Biochemist: The target is a bacterial amino acid-binding protein, with this sequence: MKIKQVSIFIENKAGTLSAPCKLLSDAGINIVTLCLADTNDFGIMRLIVKDWQKAKKLLESKDYAVKITDVVAIEVEDRPGGLASILSVLEKSKLNVEYMYAFTSGKNGRAVLVFCFENPDEAVQILSSKGINVLGETHIFQK

The starting design is an 84-residue minibinder: SRRLMRFVRRLVEKLVRKFVDKYLKAKKVPTPEEFKELEKGFGKLYKKQVEKHGLSPKEKKEFVNQFFELEDEAKEELYALYKQ

In silico complex, binder last:
């Protein structure tokens, strides 16, 4: 139960963040959540979209360098200590997290976080075995 | 041009190989922060080569894709050796 992340290489210039977002919007592709990781020299815009194959083709047609990455969506309790509890499990399980970011706030007092693990298949297996709720595409893109 | 794209690929290969050899010699899997140093190195290389050669949008895309591919291969090489 991994989901696909669309990553785009962005030059560190004015207007480089809005252009790909407008391109996707004009094509009717909704960005569910995003994260920008940048350096002084470039940035990586990370996107979660339902139809990632359409997004990839569209962006590449405009000469964006696009990488598709497997990421893991994890449900956490949206209350004090919820995130800390999950991070503790990850540390005890020796799962290396490359980065993480928030999904749109969940419903019914629960939140969803996106994690990029060193080994996503291992992470899914271990977290599922510990009763952590790992969410698939069907859940993530439903209301 | 094809010649230019092979040249910049060799530069990316050198960057990535130096990083991989460092961690193979140290017998250590790089941390996420240490992998960020590889990405920072590519950023400097990218900026220099774009400025020097005036790469087209298509050439820029290919240059970045070369790094994405080589970085993934490096991760697989390093993790495979220490996964056991």
């Amino acid at each position: 139960m991994k989901i696909k992340q669309v990553s785009i290489f962005i030059e560190n210039k004015a207007g480089t963040l809005s252009a790909p977002c407008k391109l996707l919007s004009d094509a009717g592709i909704n960005i569910v959540t995003l994260c920008l990781a940048d350096t002084n020299d470039f940035g990586i815009m990370r996107l979660i979209v339902k139809d990632w194959q359409k997004a990839k083709k569209l962006l590449e047609s405009k000469d964006y360098a696009v990488k598709i990455t497997d990421v893991v969506a994890i449900e956490v309790e949206d209350r004090p200590g919820g995130l800390a509890s999950i991070l503790s499990v990850l540390e005890k399980s020796k799962l290396n997290v490359e980065y993480m970011y928030a999904f749109t706030s969940g419903k019914n007092g629960r939140a969803v976080l996106v994690f990029c693990f060193e080994n996503p298949d291992e992470a899914v297996q271990i977290l599922s075995s510990k009763g952590i709720n790992v969410l698939g595409e069907t859940h993530i893109f439903q209301k | 041009s094809r010649r230019l794209m092979r040249f910049v690929r060799r530069l990316v290969e050198k960057l990535v190989r130096k990083f991989v050899d460092k961690y193979l010699k140290a017998k250590k899997v790089p941390t996420p922060e240490e992998f960020k140093e590889l990405e920072k190195g590519f950023g400097k290389l990218y900026k220099k080569q774009v400025e020097k050669h005036g790469l087209s949008p298509k050439e820029k895309k290919e240059f970045v894709n070369q790094f994405f591919e080589l970085e993934d291969e490096a991760k697989e090489e390093l993790y495979a050796l220490y996964k056991q």

What does the site look like?

Structural biologist: The target's strands present nonpolar Phe9 and Ile44, with Ala65 on an adjoining loop. Charged residues include Glu11, Asp63, Lys67, Glu98 and Glu118. The binder meets this surface with its second and third helices. Every structure and outcome here is a model's prediction, with nothing measured. Each variant is compared with the template, the best design so far, and replaces it only by ranking better.

Biochemist: In the binder's third helix, Phe68 rests against the target's Ile44, Ala65 and Lys67. What does F68Y do?

Structural biologist: It ranks worse. Of those partners, tyrosine keeps only Lys67. Its hydroxyl probably sits poorly on this nonpolar patch and displaces the ring.

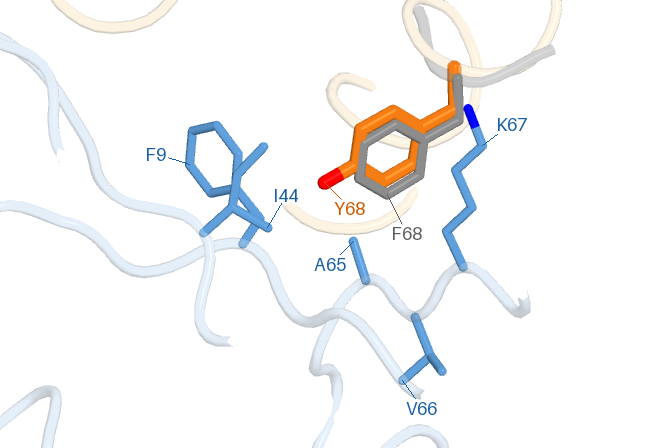
F68Y beside the target's Phe9, Ile44, Ala65 and Lys67, with the old side chain gray, the new one orange and target residues blue. Only one of the repeated predictions is pictured each time, with dashes for its possible hydrogen bonds; a bond that most other predictions lack is treated as absent in the text.

Biochemist: And P32R? That proline, in the binder's second helix, lies against the target's Glu98.

Structural biologist: The predicted effect is neutral. Arginine also touches Glu98 but forms no salt bridge, so the opposite charges apparently add little.

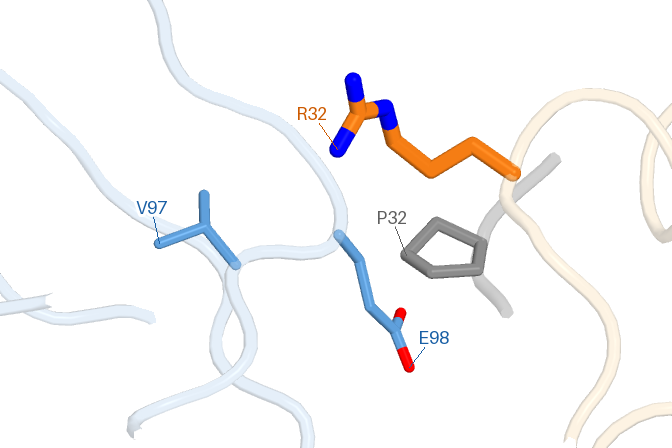
P32R with the target's Val97 and Glu98.

Biochemist: K58H changes a third-helix lysine that just grazes the target's Asp63.

Structural biologist: The ranking is about the same. Histidine is equally peripheral, which suggests little depends on this contact.

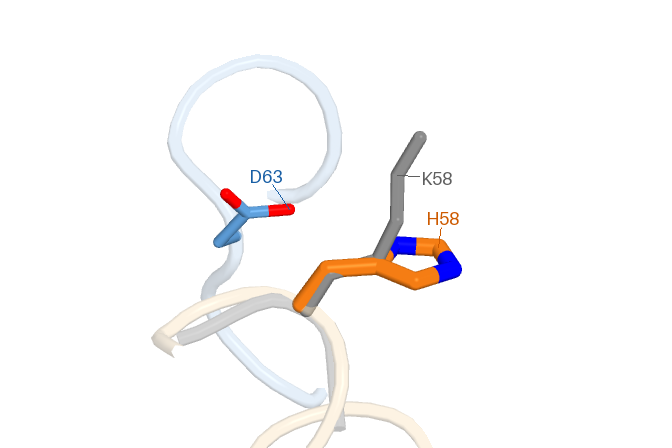
K58H with the target's Asp63.

Biochemist: What about K44A, where the second-helix lysine brushes the target's Asp41?

Structural biologist: The modelled interface is no better or worse. Ala44 hydrogen-bonds to Asp41 through the backbone, and the long lysine side chain seems dispensable.

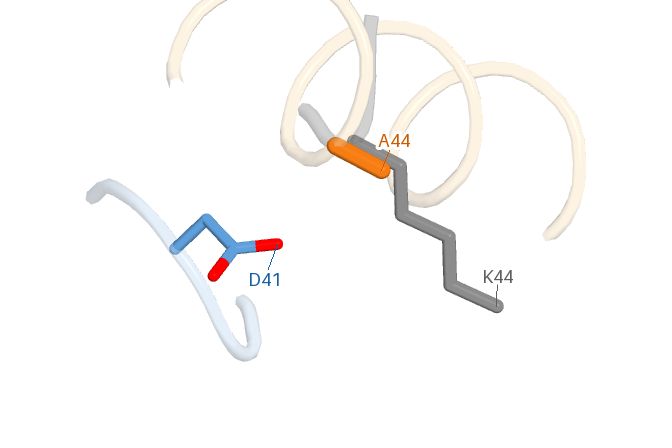
K44A with the target's Asp41.

Biochemist: Val64, in the binder's third helix, nestles against the target's Phe9 and Ala65. How does V64L fare?

Structural biologist: It is predicted to bind far more weakly. Leucine keeps both partners, but the binder's Tyr46 loses the target's Phe9, and its Phe68 shifts from Ile44 to Phe9. The longer side chain probably crowds a closely fitted cluster.

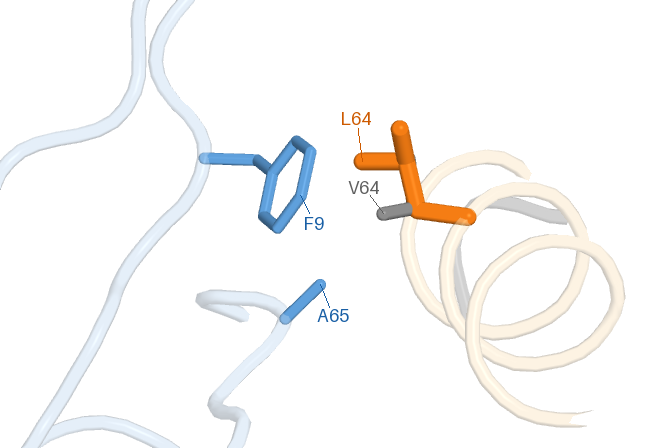
V64L with the target's Phe9 and Ala65.

Biochemist: F68M puts methionine where the ring meets the target's Ile44, Ala65 and Lys67.

Structural biologist: The modelled interface deteriorates sharply. Methionine reaches Ala65 and Lys67 but not Ile44. Being nonpolar is apparently not enough, as a slim, flexible chain lacks a ring's broad, rigid face.

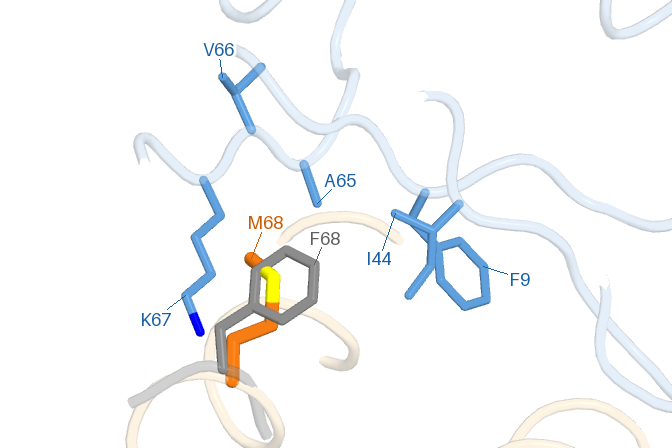
F68M with the target's Ile44, Ala65 and Lys67.

Biochemist: The binder's Lys61, also in the third helix, forms a salt bridge with the target's Asp63, hydrogen-bonds to the Glu60 backbone and lies along Tyr64 and Ala65. What follows from K61E?

Structural biologist: The predicted effect is negative. Glutamate still lies along that loop, but both polar links disappear. Its negative charge now sits near Asp63, probably turning attraction into repulsion.

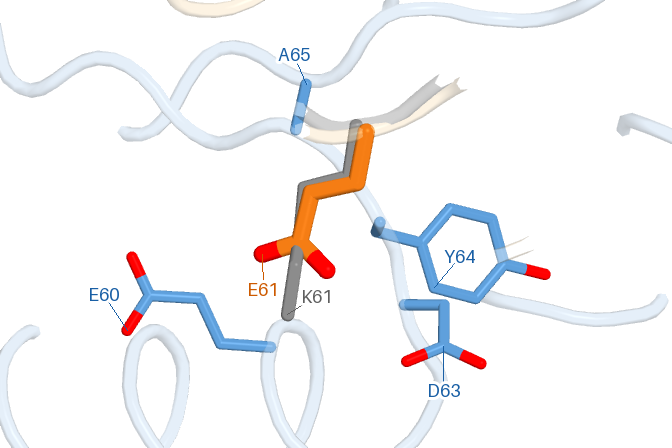
K61E with the target's Glu60, Asp63, Tyr64 and Ala65.

Biochemist: In the binder's second helix, Tyr46 contacts the target's Phe9 and Glu11, hydrogen-bonding to the glutamate. What happens with Y46V?

Structural biologist: It ranks far worse, and the model cannot place the binder reliably, so there are no new contacts to interpret. Valine presumably lacks both the reach for Phe9 and a polar group for Glu11.

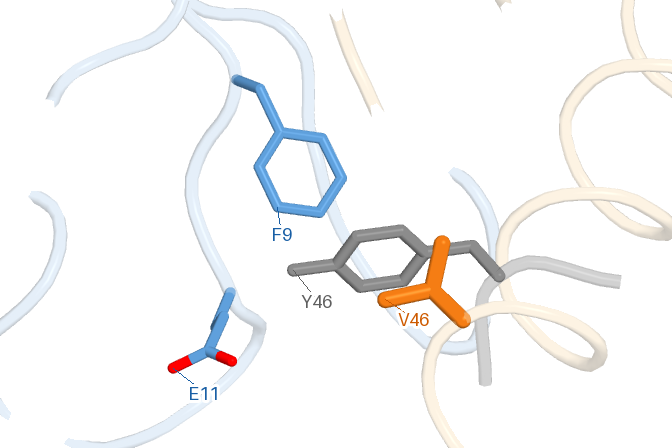
Y46V with the target's Phe9 and Glu11.

Biochemist: G43N adds a side chain in that helix, where glycine skims the target's Asp41 and Phe42.

Structural biologist: This variant is expected to be a weaker binder. Asparagine only brushes the target's Phe9 and Phe42. Elsewhere, the binder's Asn65 meets the target's Ala65 and its Glu71 pairs with Lys67, but its Lys61 loses the salt bridge to Asp63. The added bulk may nudge the binder out of position.

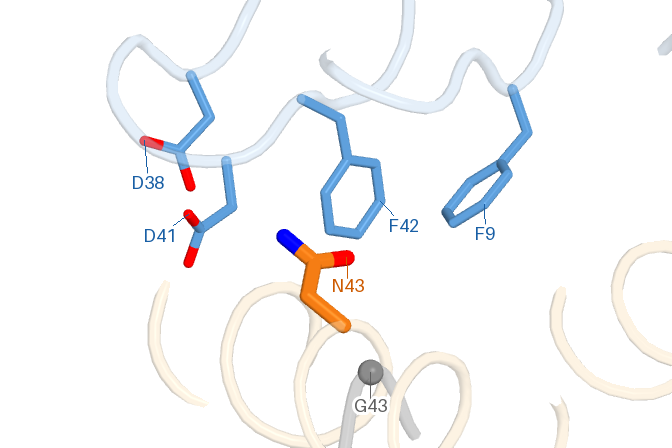
G43N with the target's Phe9, Asp41 and Phe42.

Biochemist: And K40Q? This second-helix lysine has only glancing contact with the target's Thr39 and Asp41.

Structural biologist: Predicted binding is essentially unchanged. Glutamine still grazes Asp41, and the charge seems unimportant at this edge.

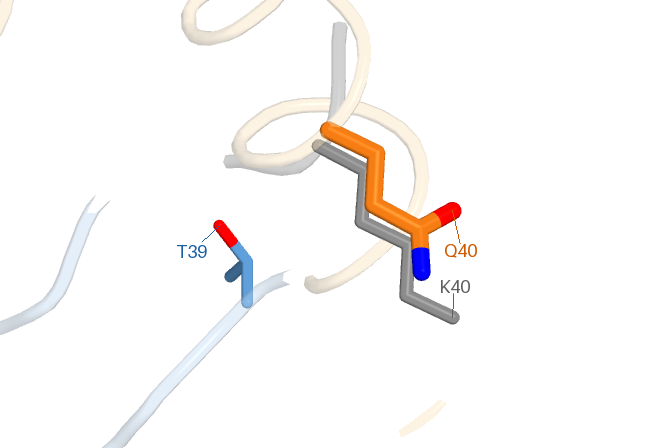
K40Q with the target's Thr39.

Biochemist: Y46H swaps in a different ring for the tyrosine that touches the target's Phe9 and hydrogen-bonds to Glu11.

Structural biologist: The modelled interface deteriorates, though less than with valine. Histidine touches both partners but misses the hydrogen bond. A ring seems to preserve some packing, while tyrosine's longer reach also satisfies Glu11.

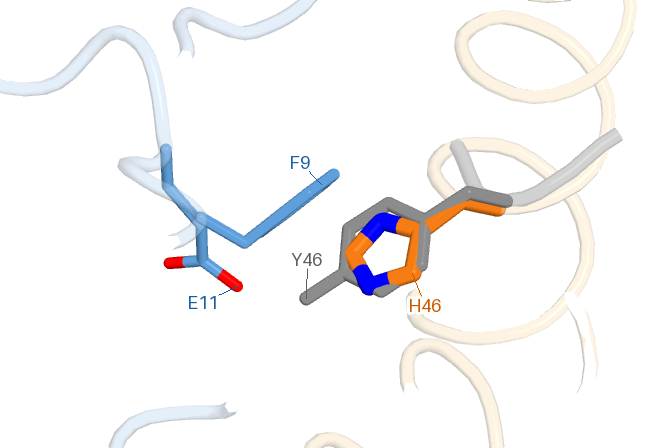
Y46H with the target's Phe9 and Glu11.

Biochemist: What does F68W do to the binder's contact with the target's Ile44, Ala65 and Lys67?

Structural biologist: It is predicted to bind more tightly and becomes the template. Tryptophan gives up Ile44, keeps Ala65 and Lys67, and gains Phe9 and Val66. Broad aromatic coverage of this patch probably matters more than touching Ile44 itself.

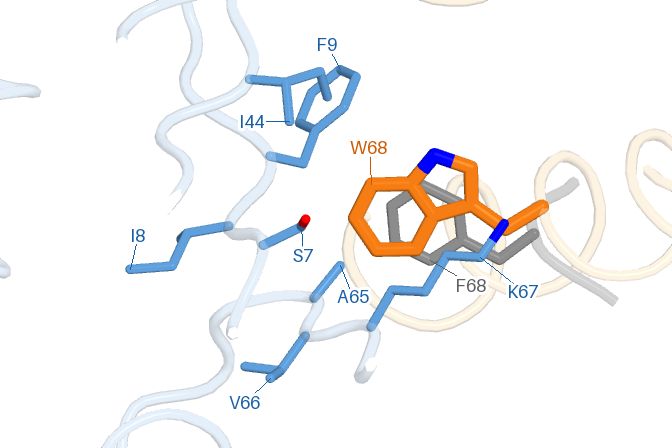
F68W with the target's Phe9, Ile44, Ala65, Val66 and Lys67.

Biochemist: With Trp68 in place, consider F42L. The binder's own Phe42, in the second helix, leans on the target's Phe9.

Structural biologist: That ranks worse. Leucine makes no lasting contact with the target, and a new salt bridge from the binder's Lys47 to the target's Asp41 does not make up the difference. Reaching Phe9 from here probably takes the larger ring.

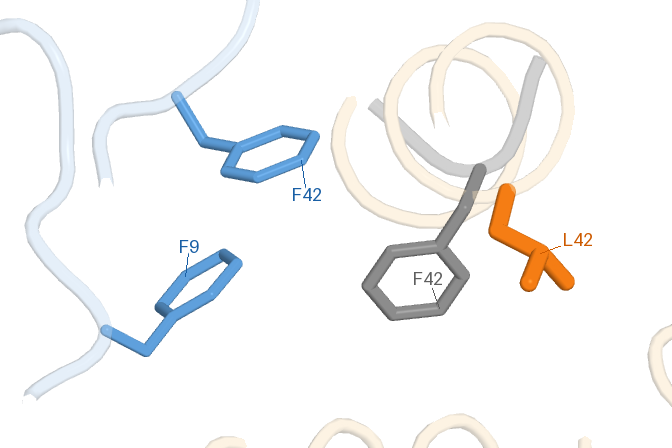
F42L with the target's Phe9 and Phe42.

Biochemist: V8L is in the binder's first helix, where valine makes no persistent contact with the target.

Structural biologist: The predicted effect is negligible. Leucine stays clear of the target too, and the helix apparently accommodates either residue.

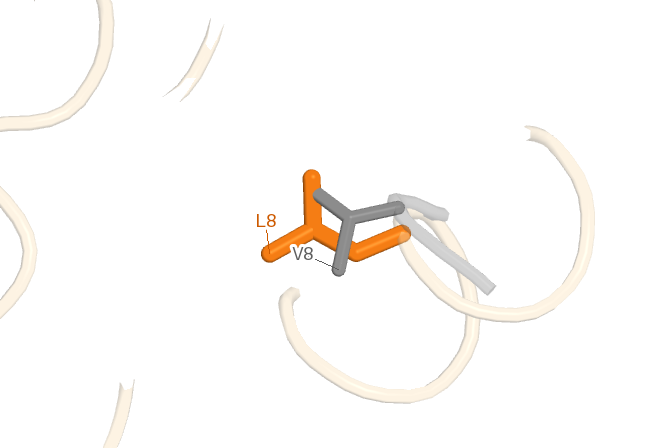
V8L, with no target residue close enough to be drawn.

Biochemist: How about G43L, replacing the glycine that skims the target's Asp41 and Phe42?

Structural biologist: It is predicted to bind more weakly. Leucine settles against the target's Phe9 and Phe42. The binder's Tyr46 and Lys47 also reach that Phe42, and Lys47 pairs with Asp41. However, the binder's Tyr46 and Lys60 lose their packing against Glu11, and Lys60 moves away from the target's Lys13. As with asparagine, a side chain here seems to shift the binder at the expense of existing contacts.

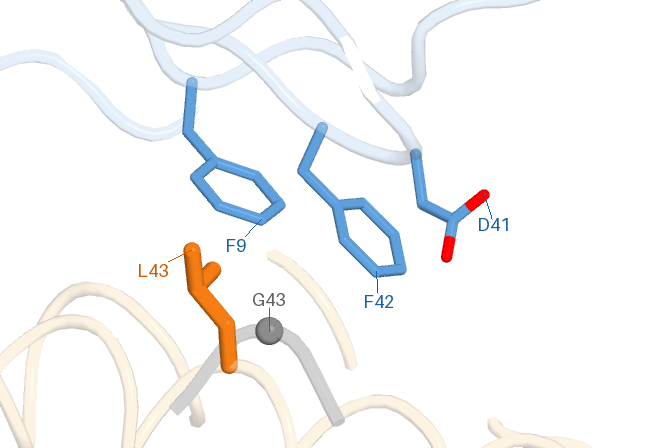
G43L with the target's Phe9, Asp41 and Phe42.

Biochemist: The binder's third-helix Lys60 lies against the target's Glu11 and forms a salt bridge with it, close to the like-charged Lys13. What about K60R?

Structural biologist: It ranks level with the template. Arginine loses the packing but keeps the salt bridge and remains near Lys13. Either positive side chain seems to serve.

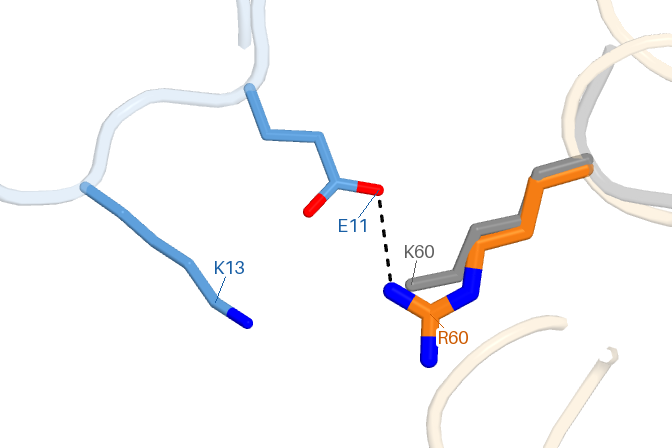
K60R with the target's Glu11 and Lys13.

Biochemist: Y79R changes a tyrosine late in the third helix that rests against the target's Glu118.

Structural biologist: The modelled interface improves, and this becomes the template, carrying F68W/Y79R. Arginine keeps that packing and forms salt bridges with Glu98 and Glu118. Its long, positive side chain probably suits this acidic corner better than a neutral ring does.

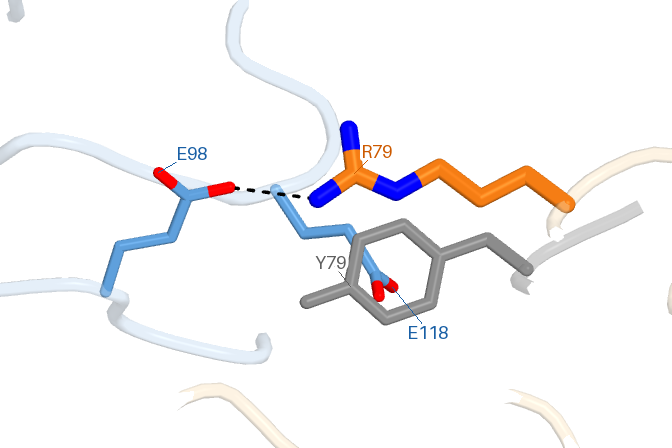
Y79R with the target's Glu98 and Glu118.

Biochemist: And W68S, replacing the binder tryptophan that spans the target's Phe9, Ala65, Val66 and Lys67?

Structural biologist: The predicted effect is strongly negative, and the model finds no dependable placement for the binder. Small, polar serine presumably leaves the patch uncovered, consistent with a need for a broad ring here.

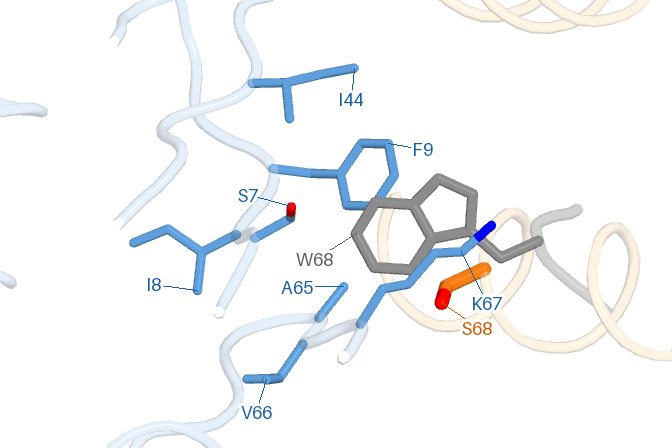
W68S with the target's Phe9, Ala65, Val66 and Lys67.

Biochemist: Which design comes out best overall?

Structural biologist: The one carrying F68W/Y79R, which ranks better than the start and has a confidently predicted interface. In it, the binder's Tyr82 also touches and hydrogen-bonds to the target's Glu118. Its sequence is: SRRLMRFVRRLVEKLVRKFVDKYLKAKKVPTPEEFKELEKGFGKLYKKQVEKHGLSPKEKKEFVNQFWELEDEAKEELRALYKQ

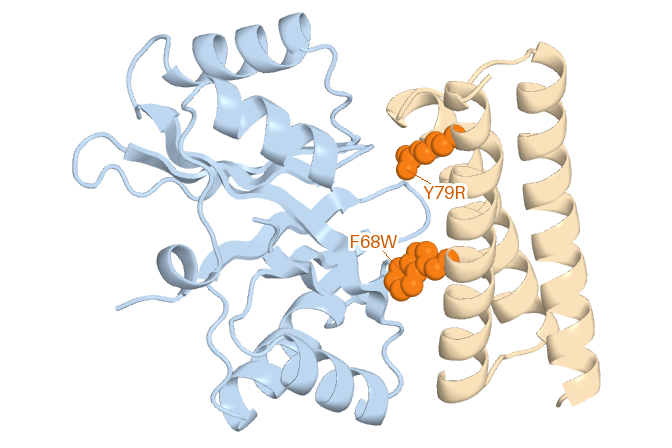
The final complex, with the target pale blue, the binder pale orange and the side chains changed by F68W/Y79R as orange spheres.

Biochemist: So what does this target want from a binder?

Structural biologist: The predictions favor a closely fitted, aromatic-rich cluster around the target's Phe9 and Ala65. On the binder, that means tryptophan at 68, phenylalanine at 42, compact valine at 64, and tyrosine at 46 to hydrogen-bond with Glu11. Glycine at 43 appears to leave room for that fit.

Around the cluster, they favor positive side chains facing the target's acids: lysine at 61 for Asp63, arginine at 79 for Glu98 and Glu118, and lysine or arginine at 60 for Glu11. Salt bridges from the binder's Asp72 to the target's Lys67 and from its Lys75 to Glu98 persist, though no variant tests them. Binder positions 8, 32, 40, 44 and 58 tolerate the mutations tried.

The predictions argue against added bulk at 43 or 64, smaller side chains at 42, 46 or 68, tyrosine's hydroxyl at 68, and a negative charge at 61.